The starting design was an antibody Fv modelled against a HicA-family addiction module toxin from the Parcubacteria group, possibly a single domain of that protein. All structures and binding effects described here were computed, and none was measured.

Target sequence: MKPAEMLRVLLKAGFVIIRTRGSHILLRHPVTKRATTVLMHSGDLYRRTIANTLKQAGLPVKEFLRLLKH

Starting design: VH: EVQLLESGGGLVQPGGSLRLSCAASGFTLSEVNMAWVRQAPGKGLEWVSLLLQAGGSRYYADSVKGRFTISRDNSKNTLFLQMNRLRVEDTAVYFCVRLNMDRGGSFDLWGRGTLVTVSS VL: DIQMTQSPSTLSASVGDRVTMTCRASQTIYIALAWYQQKPGKAPKLLIYQASKLQSGIPSRFSGSGSGTEFTLTISSLQPDDVATYYCQQGFDKFTFGLGTKVEIK

Co-folded model of the target and the binder:
Amino acid sequence: MKPAEMLRVLLKAGFVIIRTRGSHILLRHPVTKRATTVLMHSGDLYRRTIANTLKQAGLPVKEFLRLLKH
Amino acid sequence: EVQLLESGGGLVQPGGSLRLSCAASGFTLSEVNMAWVRQAPGKGLEWVSLLLQAGGSRYYADSVKGRFTISRDNSKNTLFLQMNRLRVEDTAVYFCVRLNMDRGGSFDLWGRGTLVTVSS
Amino acid sequence: DIQMTQSPSTLSASVGDRVTMTCRASQTIYIALAWYQQKPGKAPKLLIYQASKLQSGIPSRFSGSGSGTEFTLTISSLQPDDVATYYCQQGFDKFTFGLGTKVEIK
Repeated sequence: MKPAEMLRVLLKAGFVIIRTRGSHILLRHPVTKRATTVLMHSGDLYRRTIANTLKQAGLPVKEFLRLLKH
Repeated sequence: EVQLLESGGGLVQPGGSLRLSCAASGFTLSEVNMAWVRQAPGKGLEWVSLLLQAGGSRYYADSVKGRFTISRDNSKNTLFLQMNRLRVEDTAVYFCVRLNMDRGGSFDLWGRGTLVTVSS
Repeated sequence: DIQMTQSPSTLSASVGDRVTMTCRASQTIYIALAWYQQKPGKAPKLLIYQASKLQSGIPSRFSGSGSGTEFTLTISSLQPDDVATYYCQQGFDKFTFGLGTKVEIK
């Protein structure tokens, strides 16, 4: 999956962009207060990077897959 | 044409209940994050509740937590706010709003509002 | 809770003037700030998101700047259609609005 798709999922999950610095986008959820970062690059995200982003965001894999498809 | 239209406002006594509706047209409610924001007469704006898309989490301002419930009916493309144990301080125009789909954190589409008056 | 303080409460200016109003957050909100315009009897309209980005369909005479705790909305040349109340809103910790700046033409 591409970084832009991960960003879209996080925005759908209610995260808010609070800082952009170069290709780094910092997101924070205004209610759960969890934060995570997306690095915007042209290649696909590694599976480990996807897992780490979801863990930091507190986003269950089932919810992630549902948001990705819809 | 993209629109939000609230209904169900009116006069109610303290301790009463009221259900607000918000009909969406031009987009699918289950694909976006929705909220309620209120404005007391002559006052500023106060966020009330948030519903995340696709049956997602529901959040409330402390002032309404336990009394108000946000929900939606996808078959009618309609958002609801159930308001119980109403107080005089809940008197306001209630706006149905959409979170900014591209960036989050802001409200890019507003309904015209519906007035709720809580008075004995 | 994060408090949002707007100043001035009321601002009077002439058509064509550069108008500046400020919004201060009680703690850092980074760039999680939006500006709205509201006319009497109408819903608010989004002007600026992410502190400085112009919403689609908003005239380019509106601009936003700032980050952290201090933010500014500027109207480069005030028009009669800009008579309204302007609200800032943080989206960093829940959502909190300022009390507004009312802009009038003198």

Numbering runs sequentially along each chain, without an antibody numbering scheme. VH lay against the target's helices: VH Asn33 hydrogen-bonded to the backbone of target Lys12, VH Leu52 packed on Ala13, and VH Gln53 on Lys12 and Leu67. VH Tyr59 reached the target's His29 and Val31. VL covered target strands and a loop, with VL Tyr30 on Ile18 and Arg19, VL Phe92 on Ile18 and Arg28, and VL Phe95 on Pro30. The backbones of VL Ile31, Phe92 and Lys94 hydrogen-bonded to target Ile18, Arg28 and Pro30, respectively. Each trial was built on and compared with the best design so far, the incumbent.

In trial 1, VH glycine 105 to alanine (CDR-H3) together with VL phenylalanine 92 to alanine (CDR-L3) was predicted to disfavor binding. VH Ala105 packed on target Val16, which glycine had only grazed, but VL Ala92 lost the packing on target Ile18 and Arg28 and the hydrogen bond to Arg28. The VH Asn33 hydrogen bond also disappeared. Removing the ring was a plausible cost, although the two substitutions were not separated.

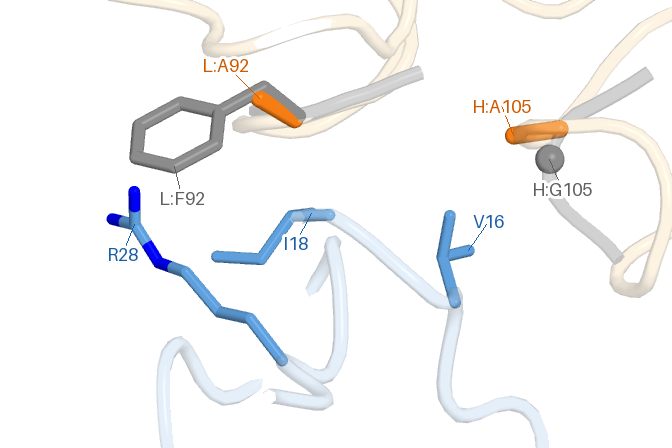
VL Phe92 to alanine and VH Gly105 to alanine near target Val16, Ile18 and Arg28, with old side chains in gray, new ones in orange and target residues in blue. In every panel, a dashed line is a polar contact in that particular model; the text goes by what most predictions agree on, which may be fewer bonds.

In trial 2, our calculations indicated that VL phenylalanine 92 to tyrosine was roughly neutral toward complex formation. Tyrosine kept the packing on target Ile18 and Arg28 and the backbone hydrogen bond. The ring apparently did the work, while the hydroxyl added no contact, and the starting design remained the incumbent.

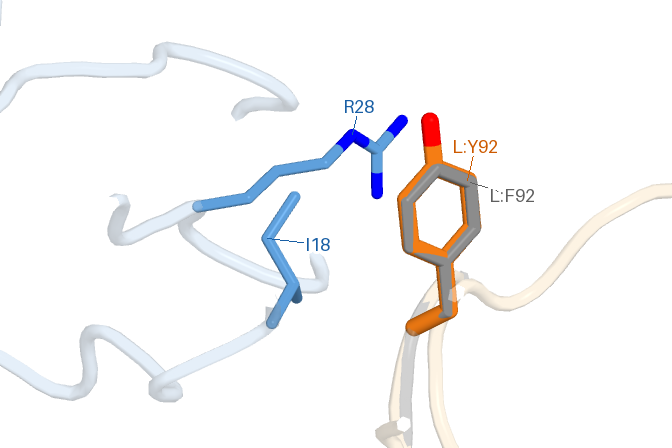
VL Phe92 to tyrosine, with target Ile18 and Arg28.

Engineered into the incumbent in trial 3, VL phenylalanine 92 to tyrosine and VL lysine 94 to tryptophan, both in CDR-L3, were predicted to leave binding about the same. VL Trp94 kept the backbone hydrogen bond to target Pro30, which needs no particular side chain, and added packing on Val31. That extra contact brought no evident benefit, and neither substitution was retained.

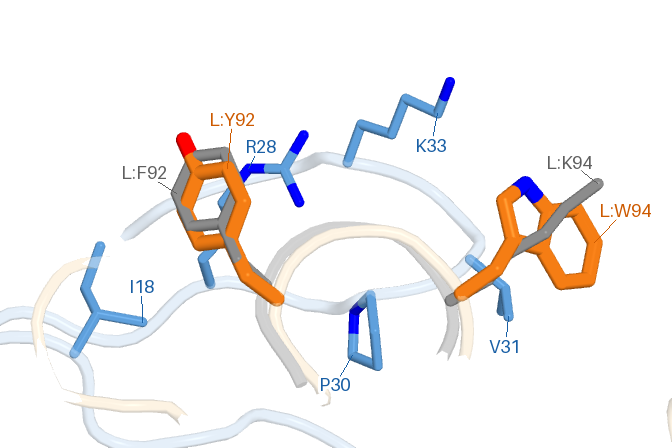
VL Phe92 to tyrosine and VL Lys94 to tryptophan, with target Ile18, Arg28, Pro30, Val31 and Lys33.

In trial 4, the modelled interaction suffered with VH leucine 50 to serine (CDR-H2). Leucine had only brushed target Val31, and serine made no consistent contact. VH Met101 gained packing on target Gly14 and Val16, but the VH Asn33 hydrogen bond and VH Gln53's contact with target Leu67 were lost. The leucine may therefore have supported neighboring binder residues.

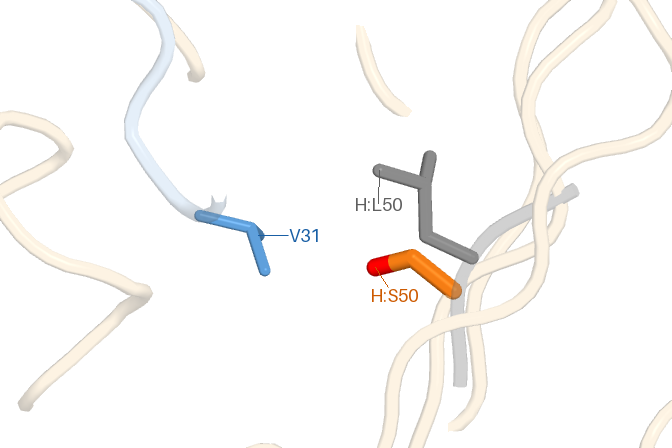
VH Leu50 to serine, with target Val31.

Trial 5 concerned VH serine 30 to glycine (CDR-H1), which was predicted to help binding. Neither residue made steady contact with the target, so the contacts did not explain the gain, though glycine's backbone freedom may have suited the loop. This variant became the incumbent.

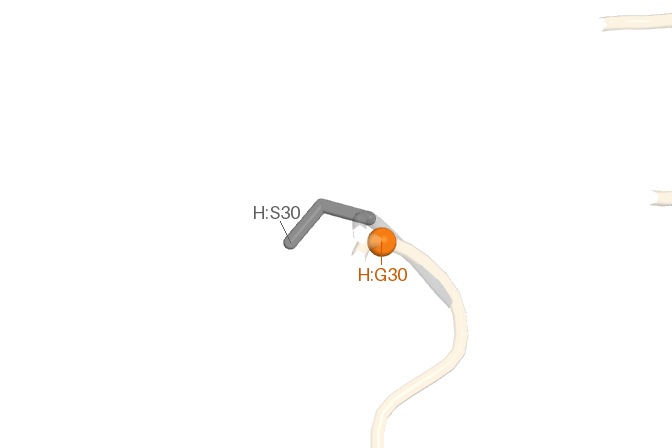
VH Ser30 to glycine, with no target residue close enough to be drawn.

In trial 6, VH leucine 52 to arginine (CDR-H2) with VL phenylalanine 92 to tyrosine was predicted to disfavor binding strongly. Arginine traded packing on target Ala13 for a salt bridge with Glu63. Other contacts rearranged: several formed, but VH Gln53 left target Lys12 and VH Tyr59 left target His29. Because the tyrosine had been neutral alone, arginine was the likelier cause, suggesting that an ion pair could not replace a compact hydrophobic contact here.

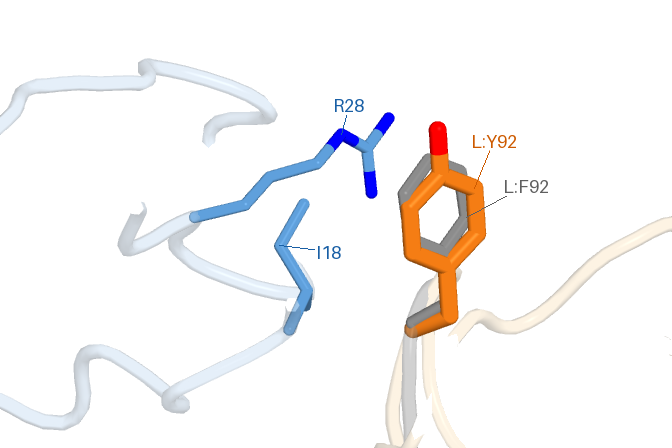
VL Phe92 to tyrosine, with target Ile18 and Arg28.

In trial 7, our calculations indicated that VL tyrosine 30 to arginine (CDR-L1) disfavored complex formation. Tyrosine had packed on target Ile18 and Arg19. Arginine kept only the Ile18 packing and placed its positive charge near Arg19, probably turning a favorable contact into repulsion.

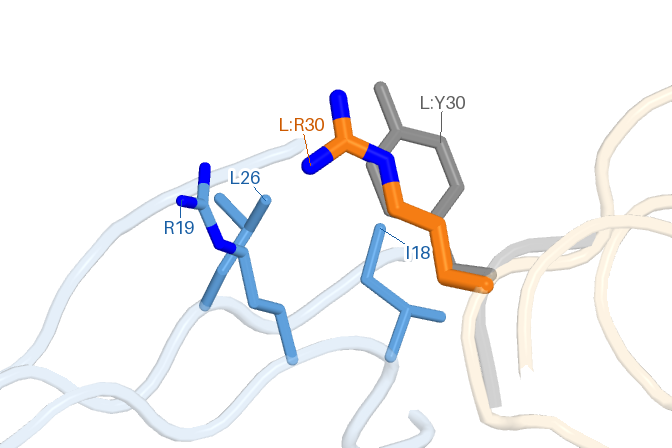
VL Tyr30 to arginine, with target Ile18, Arg19 and Leu26.

Introduced in trial 8, VH glycine 105 to proline greatly loosened predicted binding. Proline packed on target Val16, but VH Asn33, Leu52 and Gln53 lost their contacts with target Lys12 and Ala13. A new salt bridge between VL Asp93 and target Lys33 did not compensate. Both alanine and proline had thus reached Val16 while the VH Asn33 hydrogen bond vanished, suggesting that this position needed glycine's small size or flexibility.

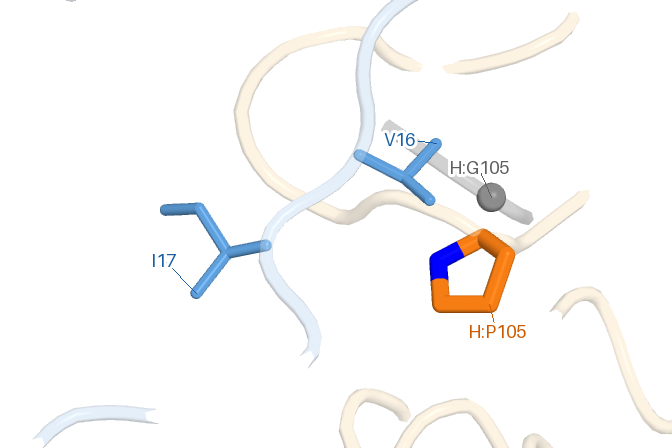
VH Gly105 to proline, with target Val16 and Ile17.

In trial 9, the computed interaction benefited from VH arginine 103 to isoleucine (CDR-H3). Arginine's backbone hydrogen bond to target Ile17 gave way to light contact with Leu11, Val16 and Ile17, and VH Met101 gained packing on target Lys12. An uncharged side chain may have better suited this hydrophobic patch on a strongly basic target. The substitution joined VH Gly30 in the incumbent.

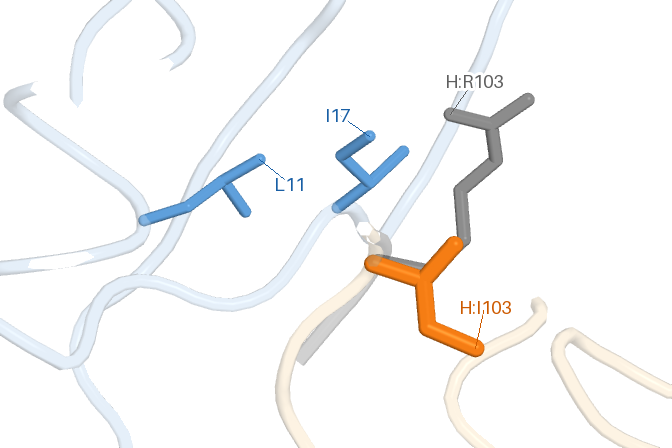
VH Arg103 to isoleucine, with target Leu11 and Ile17.

Trial 10 examined VH glutamine 53 to arginine (CDR-H2), which was expected from the model to hurt binding. Glutamine had packed on both target Lys12 and Leu67, whereas arginine kept only Leu67. The longer side chain may have fitted poorly between them, and its charge offered no attraction for the lysine.

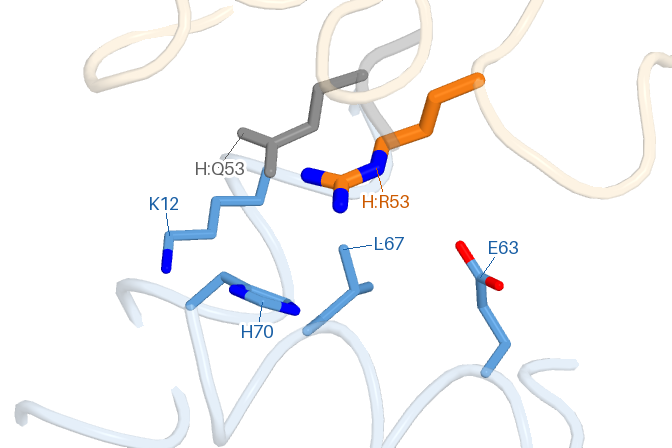
VH Gln53 to arginine, with target Lys12, Glu63, Leu67 and His70.

In trial 11, VH tyrosine 59 to tryptophan (CDR-H2) was predicted to disfavor binding. Both rings packed on target His29, Val31 and Thr32, so the contacts left the decline unexplained. The larger ring reached no additional residue.

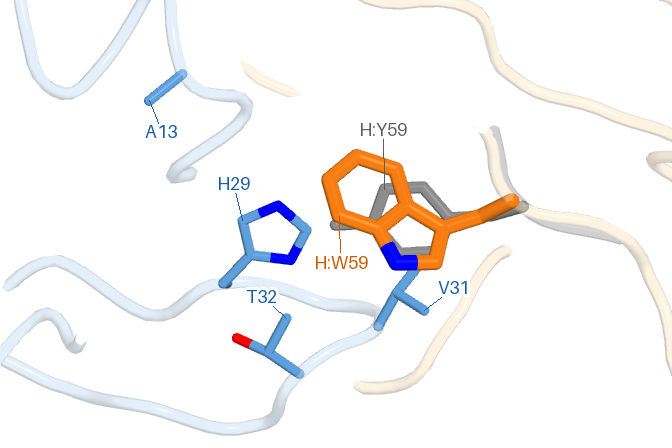
VH Tyr59 to tryptophan, with target Ala13, His29, Val31 and Thr32.

In trial 12, our calculations indicated that VL phenylalanine 92 to glutamate strongly disfavored complex formation. Glutamate formed a salt bridge with target Arg28, and VL Asp93 formed another with target Lys33, but the Ile18 packing and the backbone hydrogen bond were lost. Together with the alanine and tyrosine results, this suggested that a ring spanning Ile18 and Arg28 mattered more than charge pairing.

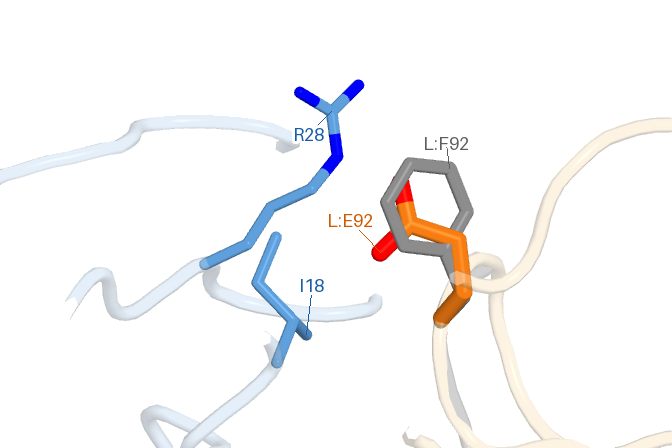
VL Phe92 to glutamate, with target Ile18 and Arg28.

Placed in the incumbent in trial 13, VH glutamine 53 to phenylalanine loosened predicted binding. Like arginine, phenylalanine retained target Leu67 and lost Lys12. Since a charged and an aromatic replacement behaved alike, excess bulk was a likelier explanation than charge alone.

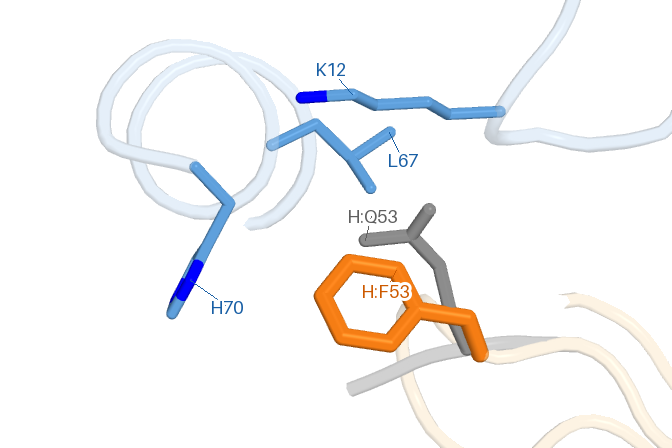
VH Gln53 to phenylalanine, with target Lys12, Leu67 and His70.

In trial 14, the modelled interaction suffered severely with VH asparagine 33 to tyrosine (CDR-H1) and VL phenylalanine 92 to threonine. The complex could not be placed with confidence, so any new contacts were uncertain. The pair removed both the amide that bonded to the backbone of target Lys12 and the ring over target Ile18 and Arg28, and their separate effects were unresolved.

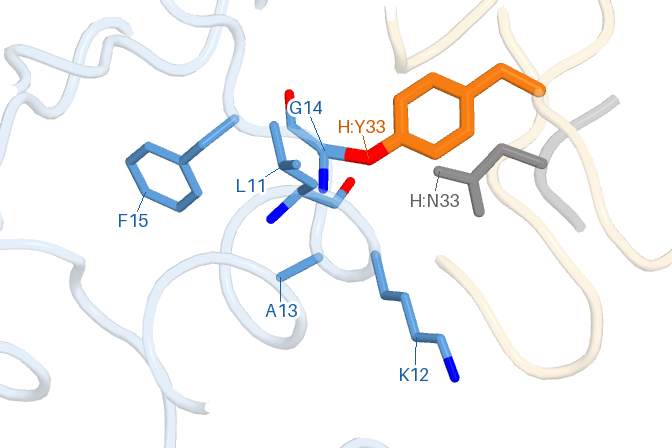
VH Asn33 to tyrosine, with target Leu11, Lys12, Ala13, Gly14 and Phe15.

Trial 15 combined VH glycine 55 to leucine (CDR-H2) with VL glycine 91 to serine (CDR-L3), and the pair was predicted to help binding. VH Leu55 packed on target Glu63 and Leu67, where glycine had made no steady contact, while VL Ser91 skimmed target Val16 and Pro30 as glycine had. VH Leu52 shifted from target Ala13 to Gly14, VH Tyr59 left target Thr32, and VH Met101 left target Lys12. The new packing on the helix was a plausible source of the gain, but neither substitution was tried alone. Both were retained.

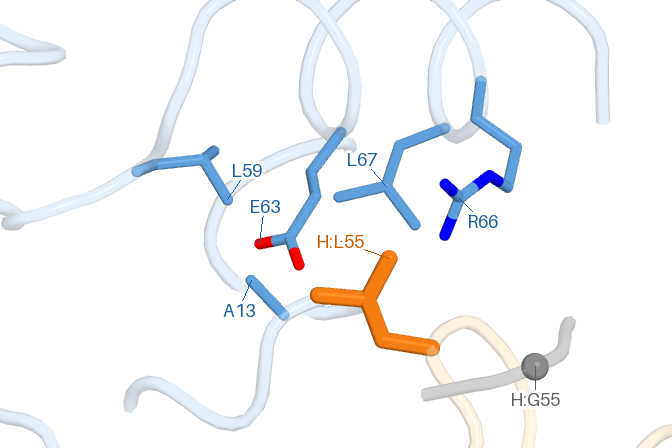
VH Gly55 to leucine, with target Ala13, Leu59, Glu63, Arg66 and Leu67.

The best design overall therefore carried VH Gly30, Leu55 and Ile103 and VL Ser91. Its predicted binding was far better than that of the start, and its interface was modelled with confidence. The original VL contacts persisted. VH Ala54 now packed on target Lys12 and VH Met101 on target Leu11, Gly14 and Phe15, while VH Asn33 and Gln53 no longer featured among the main contacts.

Final design: VH: EVQLLESGGGLVQPGGSLRLSCAASGFTLGEVNMAWVRQAPGKGLEWVSLLLQALGSRYYADSVKGRFTISRDNSKNTLFLQMNRLRVEDTAVYFCVRLNMDIGGSFDLWGRGTLVTVSS VL: DIQMTQSPSTLSASVGDRVTMTCRASQTIYIALAWYQQKPGKAPKLLIYQASKLQSGIPSRFSGSGSGTEFTLTISSLQPDDVATYYCQQSFDKFTFGLGTKVEIK

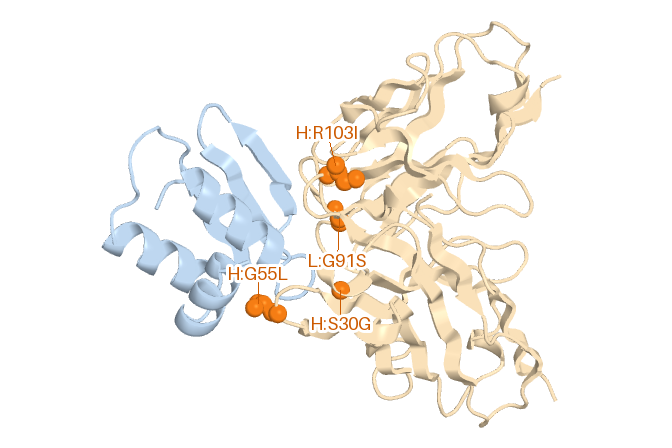
The whole final complex, with the target in pale blue, the binder in pale orange and side chains that differ from the start as orange spheres.

For this target, the predictions favored uncharged packing supported by backbone hydrogen bonds to target Ile18, Arg28 and Pro30. The strands were best served by phenylalanine or tyrosine at VL 92 and tyrosine at VL 30, and target His29 and Val31 by tyrosine at VH 59. Aliphatic side chains were favored at VH 50, 52 and 103, and probably at VH 55 against target Glu63 and Leu67. Glycine was preferred at VH 30 and 105. The predictions argued against arginine at VH 52 or VL 30, added bulk at VH 53, 59 or 105, and trading hydrophobic packing for a salt bridge.